The target is a HicB family antitoxin from a type II toxin-antitoxin system of Alicyclobacillus macrosporangiidus, possibly a single domain of the protein. Its sequence: MLEVPQIERYLFPCVFLAEPGGSYAVVFPDLENQGAYSCGSNLREAYKNAREVLEMVLRQMKKEGTPIPEPSKPEDITWHNEYEGYGGFVSLIEAWMENEDNERNRSVRVNCTIPRWMKEYADEEGLNYSQILQNGIRRQLHIEHVSG

The site considered here combines a sheet surface with neighboring helices and loops. Design began from a helical minibinder of 76 residues: MTKEEAYQRAYELLLEEVNKDPDVPKDDPKYLRRAWRAALARAIEELKDFDDDEVGNISNEAIIDYRQAVKAAKKQ

All structures and changes in binding below came from a computer model judging predicted interfaces, and none was measured. The starting design, which had no reliable modelled pose, was the first incumbent, the best design so far against which a mutant was compared.

The first mutant combined P29K, R33K and R34Y in binder helix 2 with I64F in helix 3, and the modelled interaction got weaker. Neither design docked convincingly, so contacts could not explain the difference.

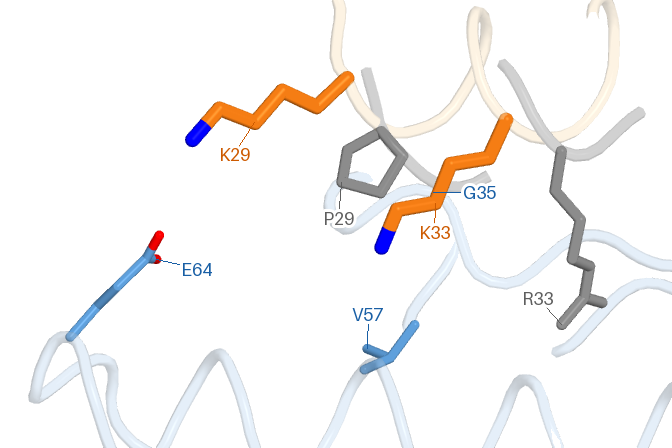
R33K and P29K near target G35, V57 and E64, with the old binder laid onto the new pose; old side chains are gray, new ones orange and target residues blue. Throughout, dashed lines are the polar contacts of just the one model drawn; the text counts only contacts that most of the models share.

K71R alone, in helix 3, was predicted to destabilize the complex. The replacement kept the positive charge, and the binder's placement remained uncertain.

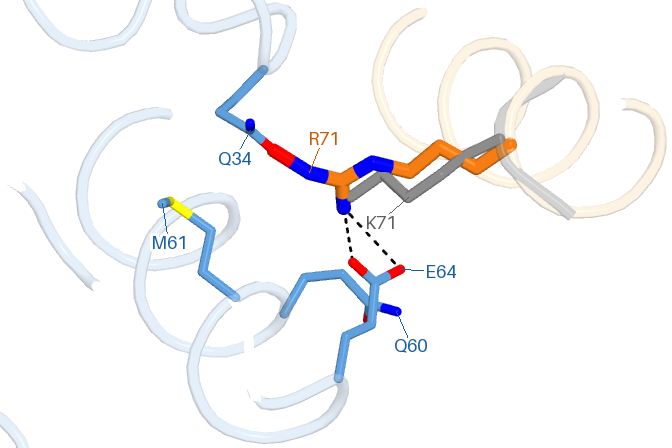
K71R near target Q34, Q60, M61 and E64, with the old binder laid onto the new pose.

With R33N and R37W in helix 2 and D53N and I64Q in helix 3, the modelled interaction weakened. Both arginines gave way to uncharged residues, but there was no trustworthy pose in which to judge the effect.

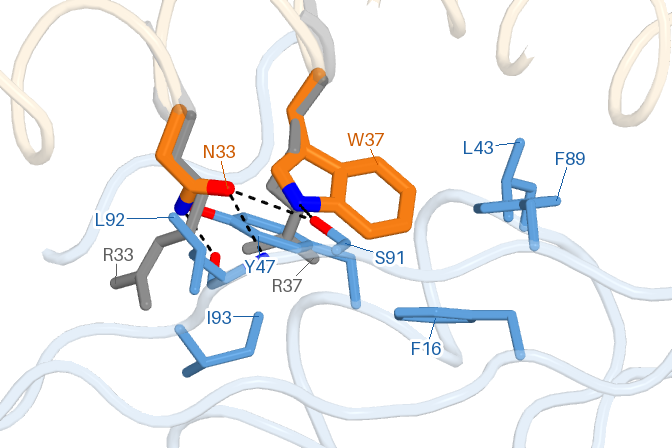
R37W and R33N near target F16, Y47, F89 and L92, with the old binder laid onto the new pose.

R37V, in helix 2, was predicted to be destabilizing. Valine is short and a poor helix former, although the still uncertain docking left the cause open.

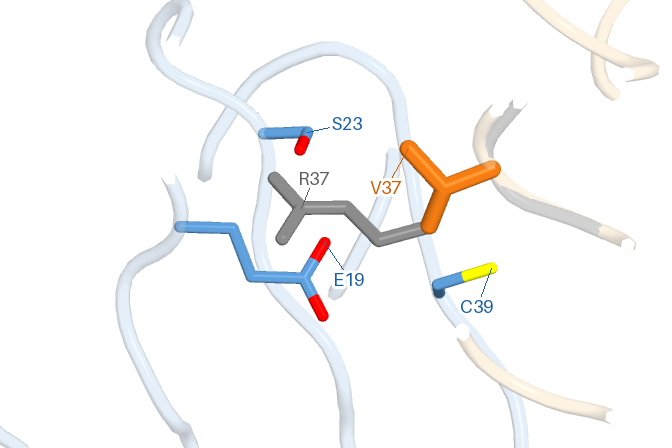
R37V near target E19, S23 and C39, with the old binder laid onto the new pose.

G56R, Q68K and K71R, all in helix 3, were predicted to stabilize the complex greatly. A credible pose appeared. Where glycine had offered no side chain, binder R56 formed a salt bridge with target E52 and both packed and hydrogen bonded with N49, despite the like charge of target K48 nearby. Binder K68 lay against target E64, while R71 grazed target N33 and Q34. Added positive charge plausibly suited these glutamates, and replacing glycine may have steadied the helix. K71R had not helped alone, but the shares of credit could not be separated. This mutant became the incumbent.

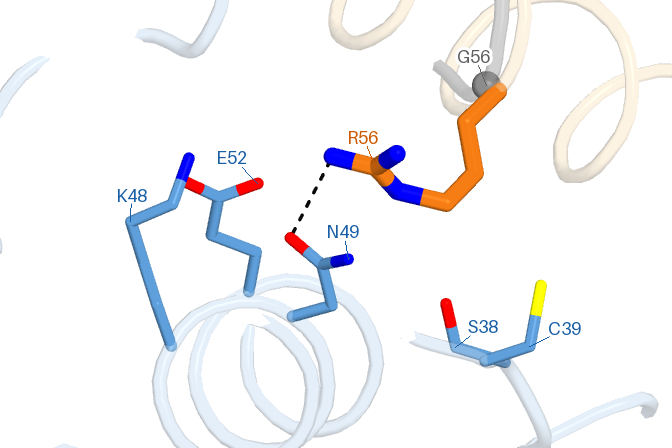
G56R near target K48, N49 and E52, with the old binder laid onto the new pose.

R33V and R37E in helix 2, with I63L in helix 3, made the modelled interaction far weaker. In the incumbent, binder R33 lay across target V27 and Y37 and paired with E32, binder R37 paired with target E19 and rested on C39, and binder I63 packed against target Y37. The mutant had no dependable pose. Losing the arginines and putting an acid near target E19 were likely causes.

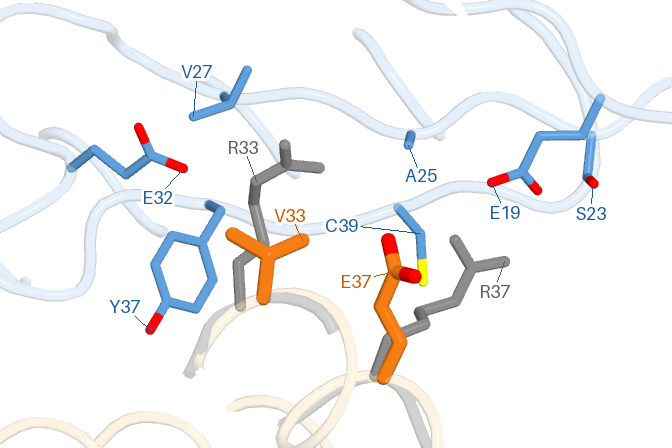
R33V and R37E near target E19, V27, E32 and Y37, with the mutant laid onto the earlier pose.

K3R in helix 1, with R33K and R37M in helix 2, was predicted to destabilize the complex severely. Docking again became uncertain. Binder K3 had made no lasting target contact, so suspicion fell on helix 2, where methionine could not keep the salt bridge to target E19.

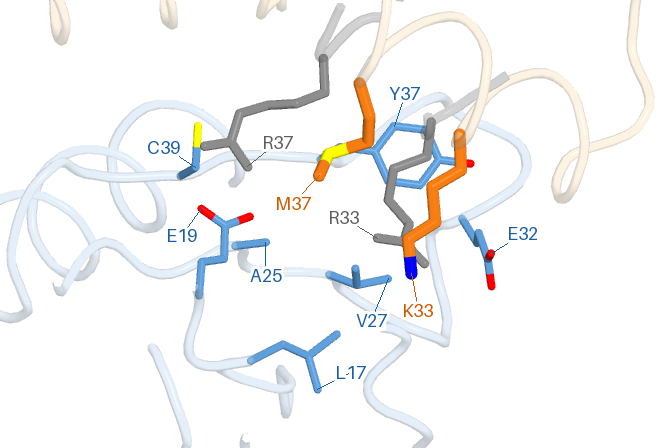
R33K and R37M near target E19, V27, E32, Y37 and C39.

V24I, in the loop before helix 2, strengthened the modelled interaction and was carried forward. Neither side chain touched the target steadily, so contacts did not explain the gain.

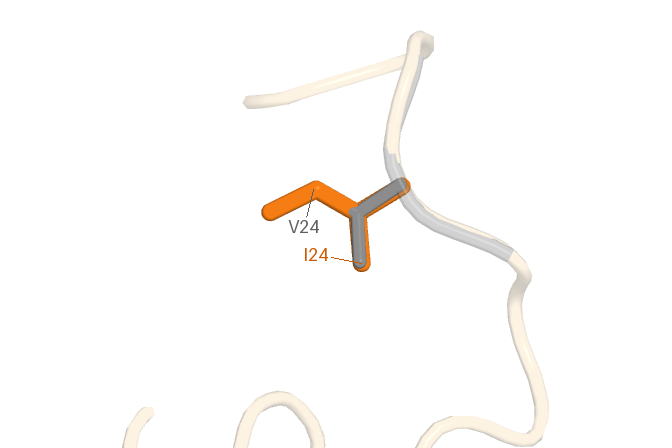
V24I, with no target residue close enough to be drawn.

The helix 2 replacements L32T, R33K and R34M were predicted to destabilize the complex. Binder T32 packed against target Y37, which leucine had only brushed. However, binder K33 kept Y37 while losing target V27 and E32, and M34 lay against target E82 without arginine's salt bridge. Binder N57 also left target M56. The lost pairing and packing probably outweighed the new contact.

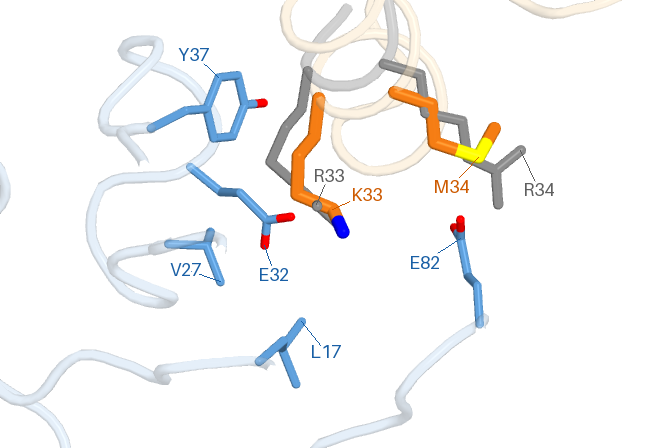
R33K and R34M near target V27, E32, Y37 and E82.

R33Q in helix 2, with I64V and R71Q in helix 3, left the modelled interaction much weaker. The binder adopted a different pose. Its residue 33 moved from target V27, E32 and Y37 to M56, V57 and the Q34 backbone. Binder residue 64 left target M56, V57 and Q60 for Y37, and residue 71 traded a hydrogen bond with target Q34 for contacts with C39 and S41. The original side chains seemed, collectively, to set the orientation.

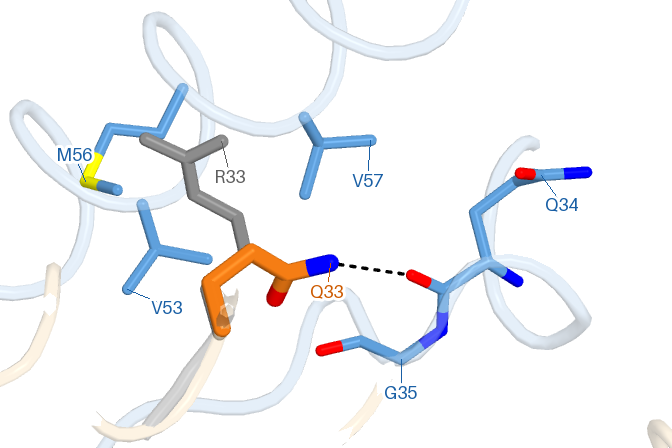
R33Q near target Q34, M56 and V57, with the old binder laid onto the new pose.

R34K, in helix 2, left predicted stability essentially unchanged. Lysine kept the salt bridge with target E82, suggesting that either positive side chain could serve. The incumbent stayed.

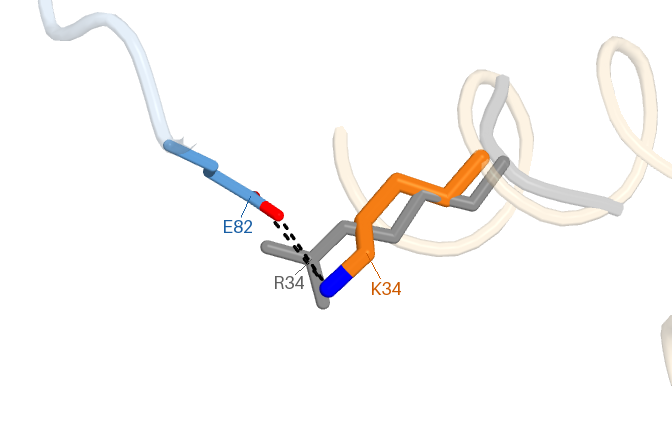
R34K beside target E82.

R33H in helix 2, with D53N and E61Q in helix 3, made little difference to the modelled interaction. Binder H33 lost target V27 and E32 but stayed on Y37 and hydrogen bonded to the backbone of V26 and S38. Binder N53 exchanged a salt bridge with target K48 for a hydrogen bond, while shedding the like charge near E45. Binder Q61 skimmed target Q60 as well as M56. Elsewhere, binder L32, W36 and N60 gained packing on target Y37, C39 and V53, respectively. Gains and losses apparently balanced, and nothing was kept.

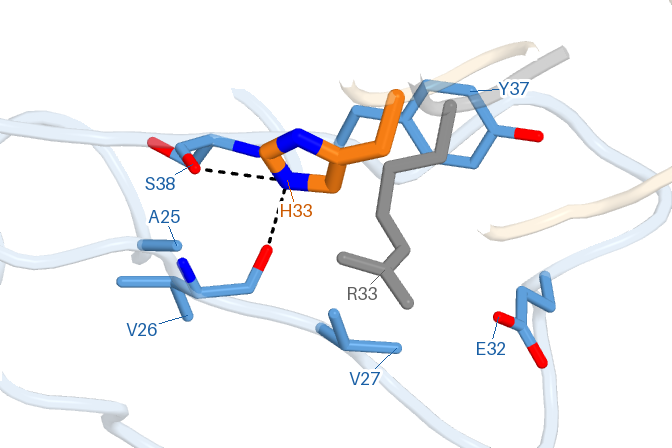
R33H near target V26, V27, E32, Y37 and S38.

R34Y in helix 2, with R56K and R71L in helix 3, was predicted to be strongly destabilizing. No reliable pose survived. Tyrosine could not form a salt bridge with target E82, nor leucine a side-chain hydrogen bond with target Q34. Lysine kept the charge at binder position 56 but may have been unable to engage target N49 and E52 together.

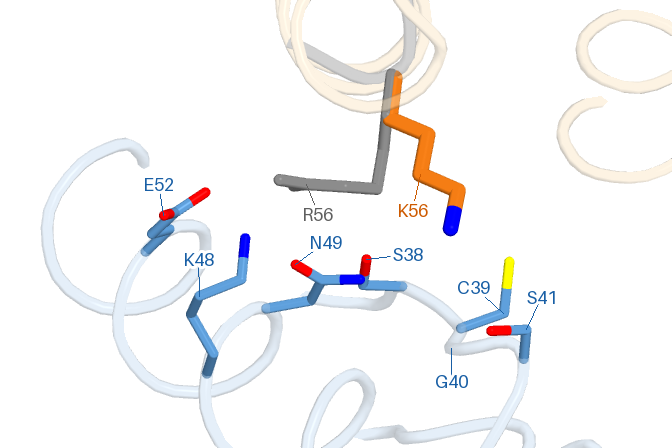
R56K near target K48, N49 and E52, with the mutant laid onto the earlier pose.

With R37I alone, in helix 2, the modelled interaction weakened sharply. Arginine had reached past target C39 to pair with E19, and without it docking became uncertain. This isolated the position's importance: it appeared to need length and positive charge, a combination that valine, glutamate, methionine and tryptophan also lacked.

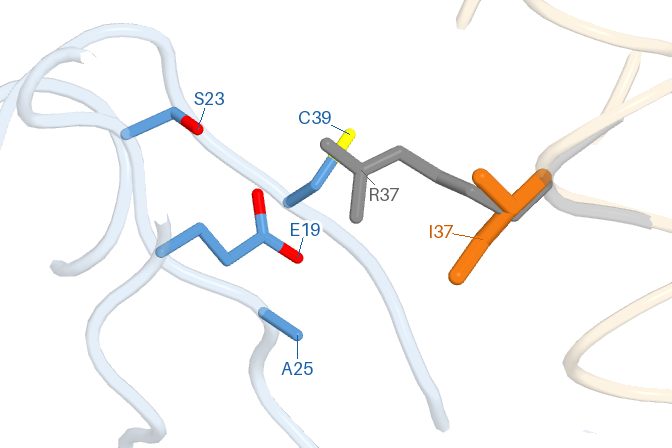
R37I near target E19, S23, A25 and C39, with the mutant laid onto the earlier pose.

A41E in helix 2, with N57R and R67A in helix 3, was predicted to stabilize the complex. Binder position 41 made no steady contact before or after. Binder R57 formed a salt bridge with target E52, where asparagine had packed on M56. Binder A67 gave up arginine's packing and backbone hydrogen bond with target N33 but stayed against Q34. Binder L32, N60 and E61 gained packing on target Y37, V53 and M56, respectively, although binder R33 lost its salt bridge with target E32. The new charge pair and closer fit may have explained the gain, and the mutant became the incumbent.

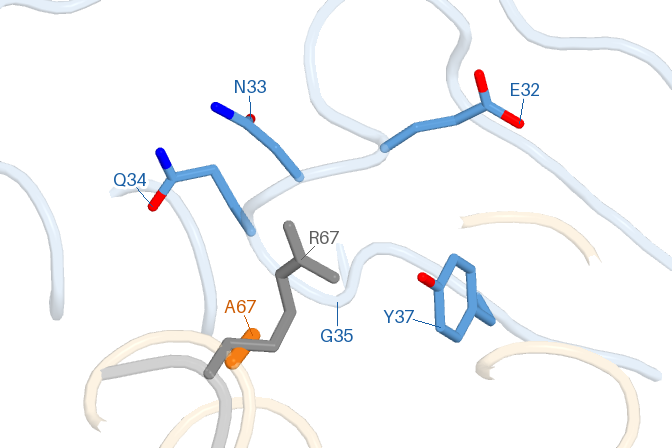
R67A near target E32, N33, Q34 and Y37.

A67P, in helix 3, made the modelled interaction far weaker. Proline still touched target Q34, but the pose shifted. Binder R37 left target C39 and binder D53 lost its salt bridge with target K48. New contacts, from binder D53 to target S41 and binder R56 to target C39, did not compensate, nor did R56 moving away from K48. Proline lacks a backbone amide hydrogen and probably distorted the helix.

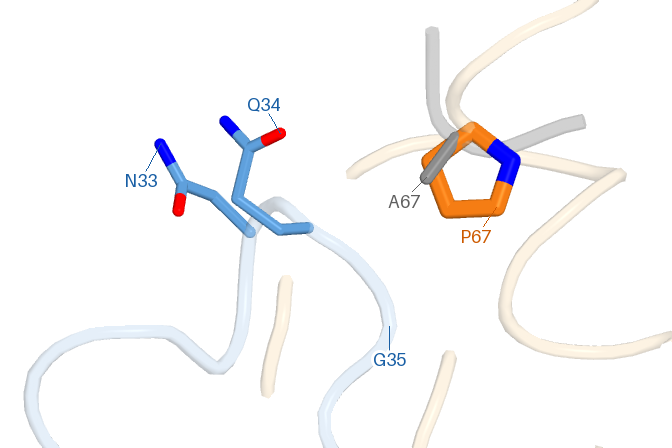
A67P near target N33, Q34 and G35.

R33N in helix 2, with A67N and K68Y in helix 3, was predicted to destabilize the complex considerably. Binder N33 kept target Y37 but lost V27, binder N67 stayed on target Q34, and Y68 scarcely reached target E64, against which lysine had packed. As the pose shifted, binder E61 left target M56 and R71 lost a hydrogen bond to the target N33 backbone. Shorter reach at binder position 33 and lost charge at 68 were plausible contributors.

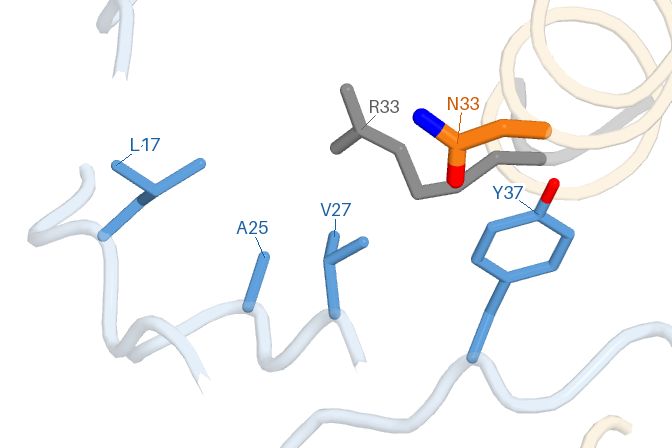
R33N near target L17, A25, V27 and Y37.

L40H, in helix 2, had no appreciable effect on predicted stability. Both side chains only grazed target C39, consistent with a tolerant edge position, though binder E61 lost its packing on target M56. The incumbent stood.

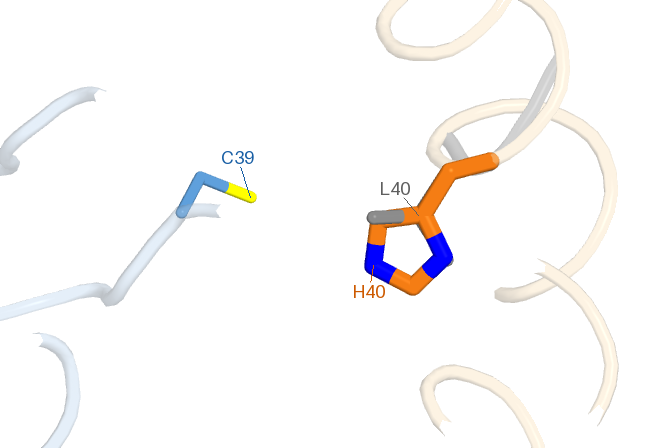
L40H beside target C39.

With D21R in the loop, L40H in helix 2, and E61Q and I63M in helix 3, the modelled interaction got stronger. Binder position 21 had no steady contact either way, and H40 still only brushed target C39. Binder Q61 lightly touched target M56 and Q60, where glutamate had packed on M56. Binder M63 kept isoleucine's contact with target Y37 and added G35, whose lack of a side chain may leave room for flexible methionine. That was the clearest structural gain, though I63M was never tested alone. All these replacements were kept.

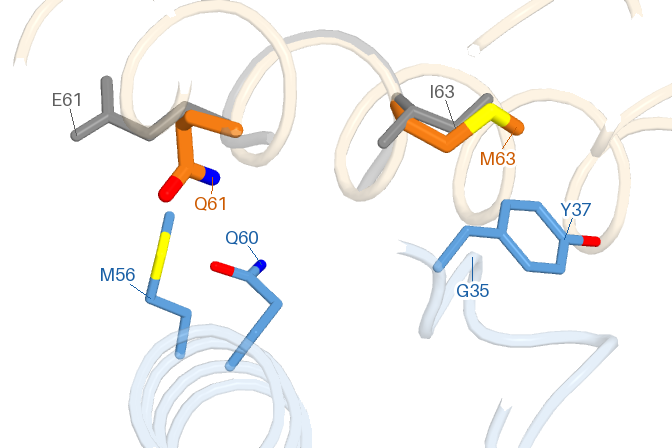
I63M and E61Q near target G35, Y37, M56 and Q60.

That mutant was the best design overall, with a confidently modelled interface and a complex predicted to be far more stable than the starting one. It carried D21R, V24I, L40H, A41E, G56R, N57R, E61Q, I63M, R67A, Q68K and K71R: MTKEEAYQRAYELLLEEVNKRPDIPKDDPKYLRRAWRAAHERAIEELKDFDDDEVRRISNQAMIDYAKAVRAAKKQ

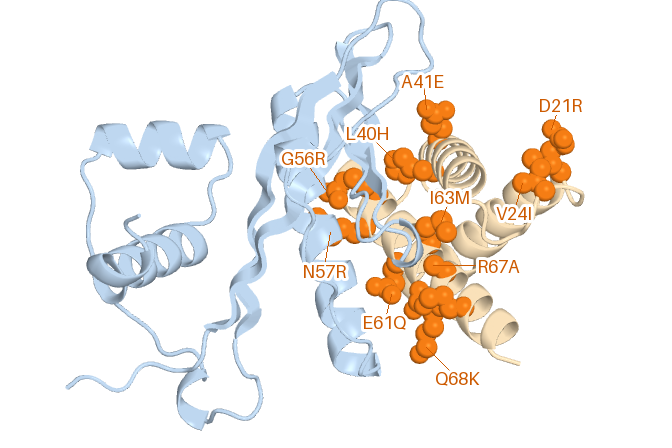
The whole final complex, with the target pale blue, the binder pale orange and side chains that differ from the start as orange spheres.

The predictions favored long, positive side chains on binder helices 2 and 3, facing the target's glutamates. Binder R37 paired with target E19 and had the clearest individual support. Binder R56 and R57 met target E52, binder K68 and R71 met target E64, and either arginine or lysine at binder position 34 served target E82. Binder D53 complemented target K48, while R71 also hydrogen bonded to target N33 and Q34.

Between these charges, the modelled interface relied on packing. Binder L32, R33, W36 and M63 surrounded target Y37, and binder I64 covered target M56, V57 and Q60. Binder N60 hydrogen bonded to the target Y37 backbone and packed on V53 and M56. At binder position 33, contact with the sheet seemed to matter more than the salt bridge, with histidine tolerated in one combination, and alanine sufficed at 67. The predictions argued most directly against a short hydrophobic residue at binder position 37 and proline at 67. On the less certain evidence of combined replacements, they also disfavored valine, lysine, glutamine or asparagine at 33, lysine at 56, a smaller side chain at 64, and loss of positive charge at 34, 68 or 71.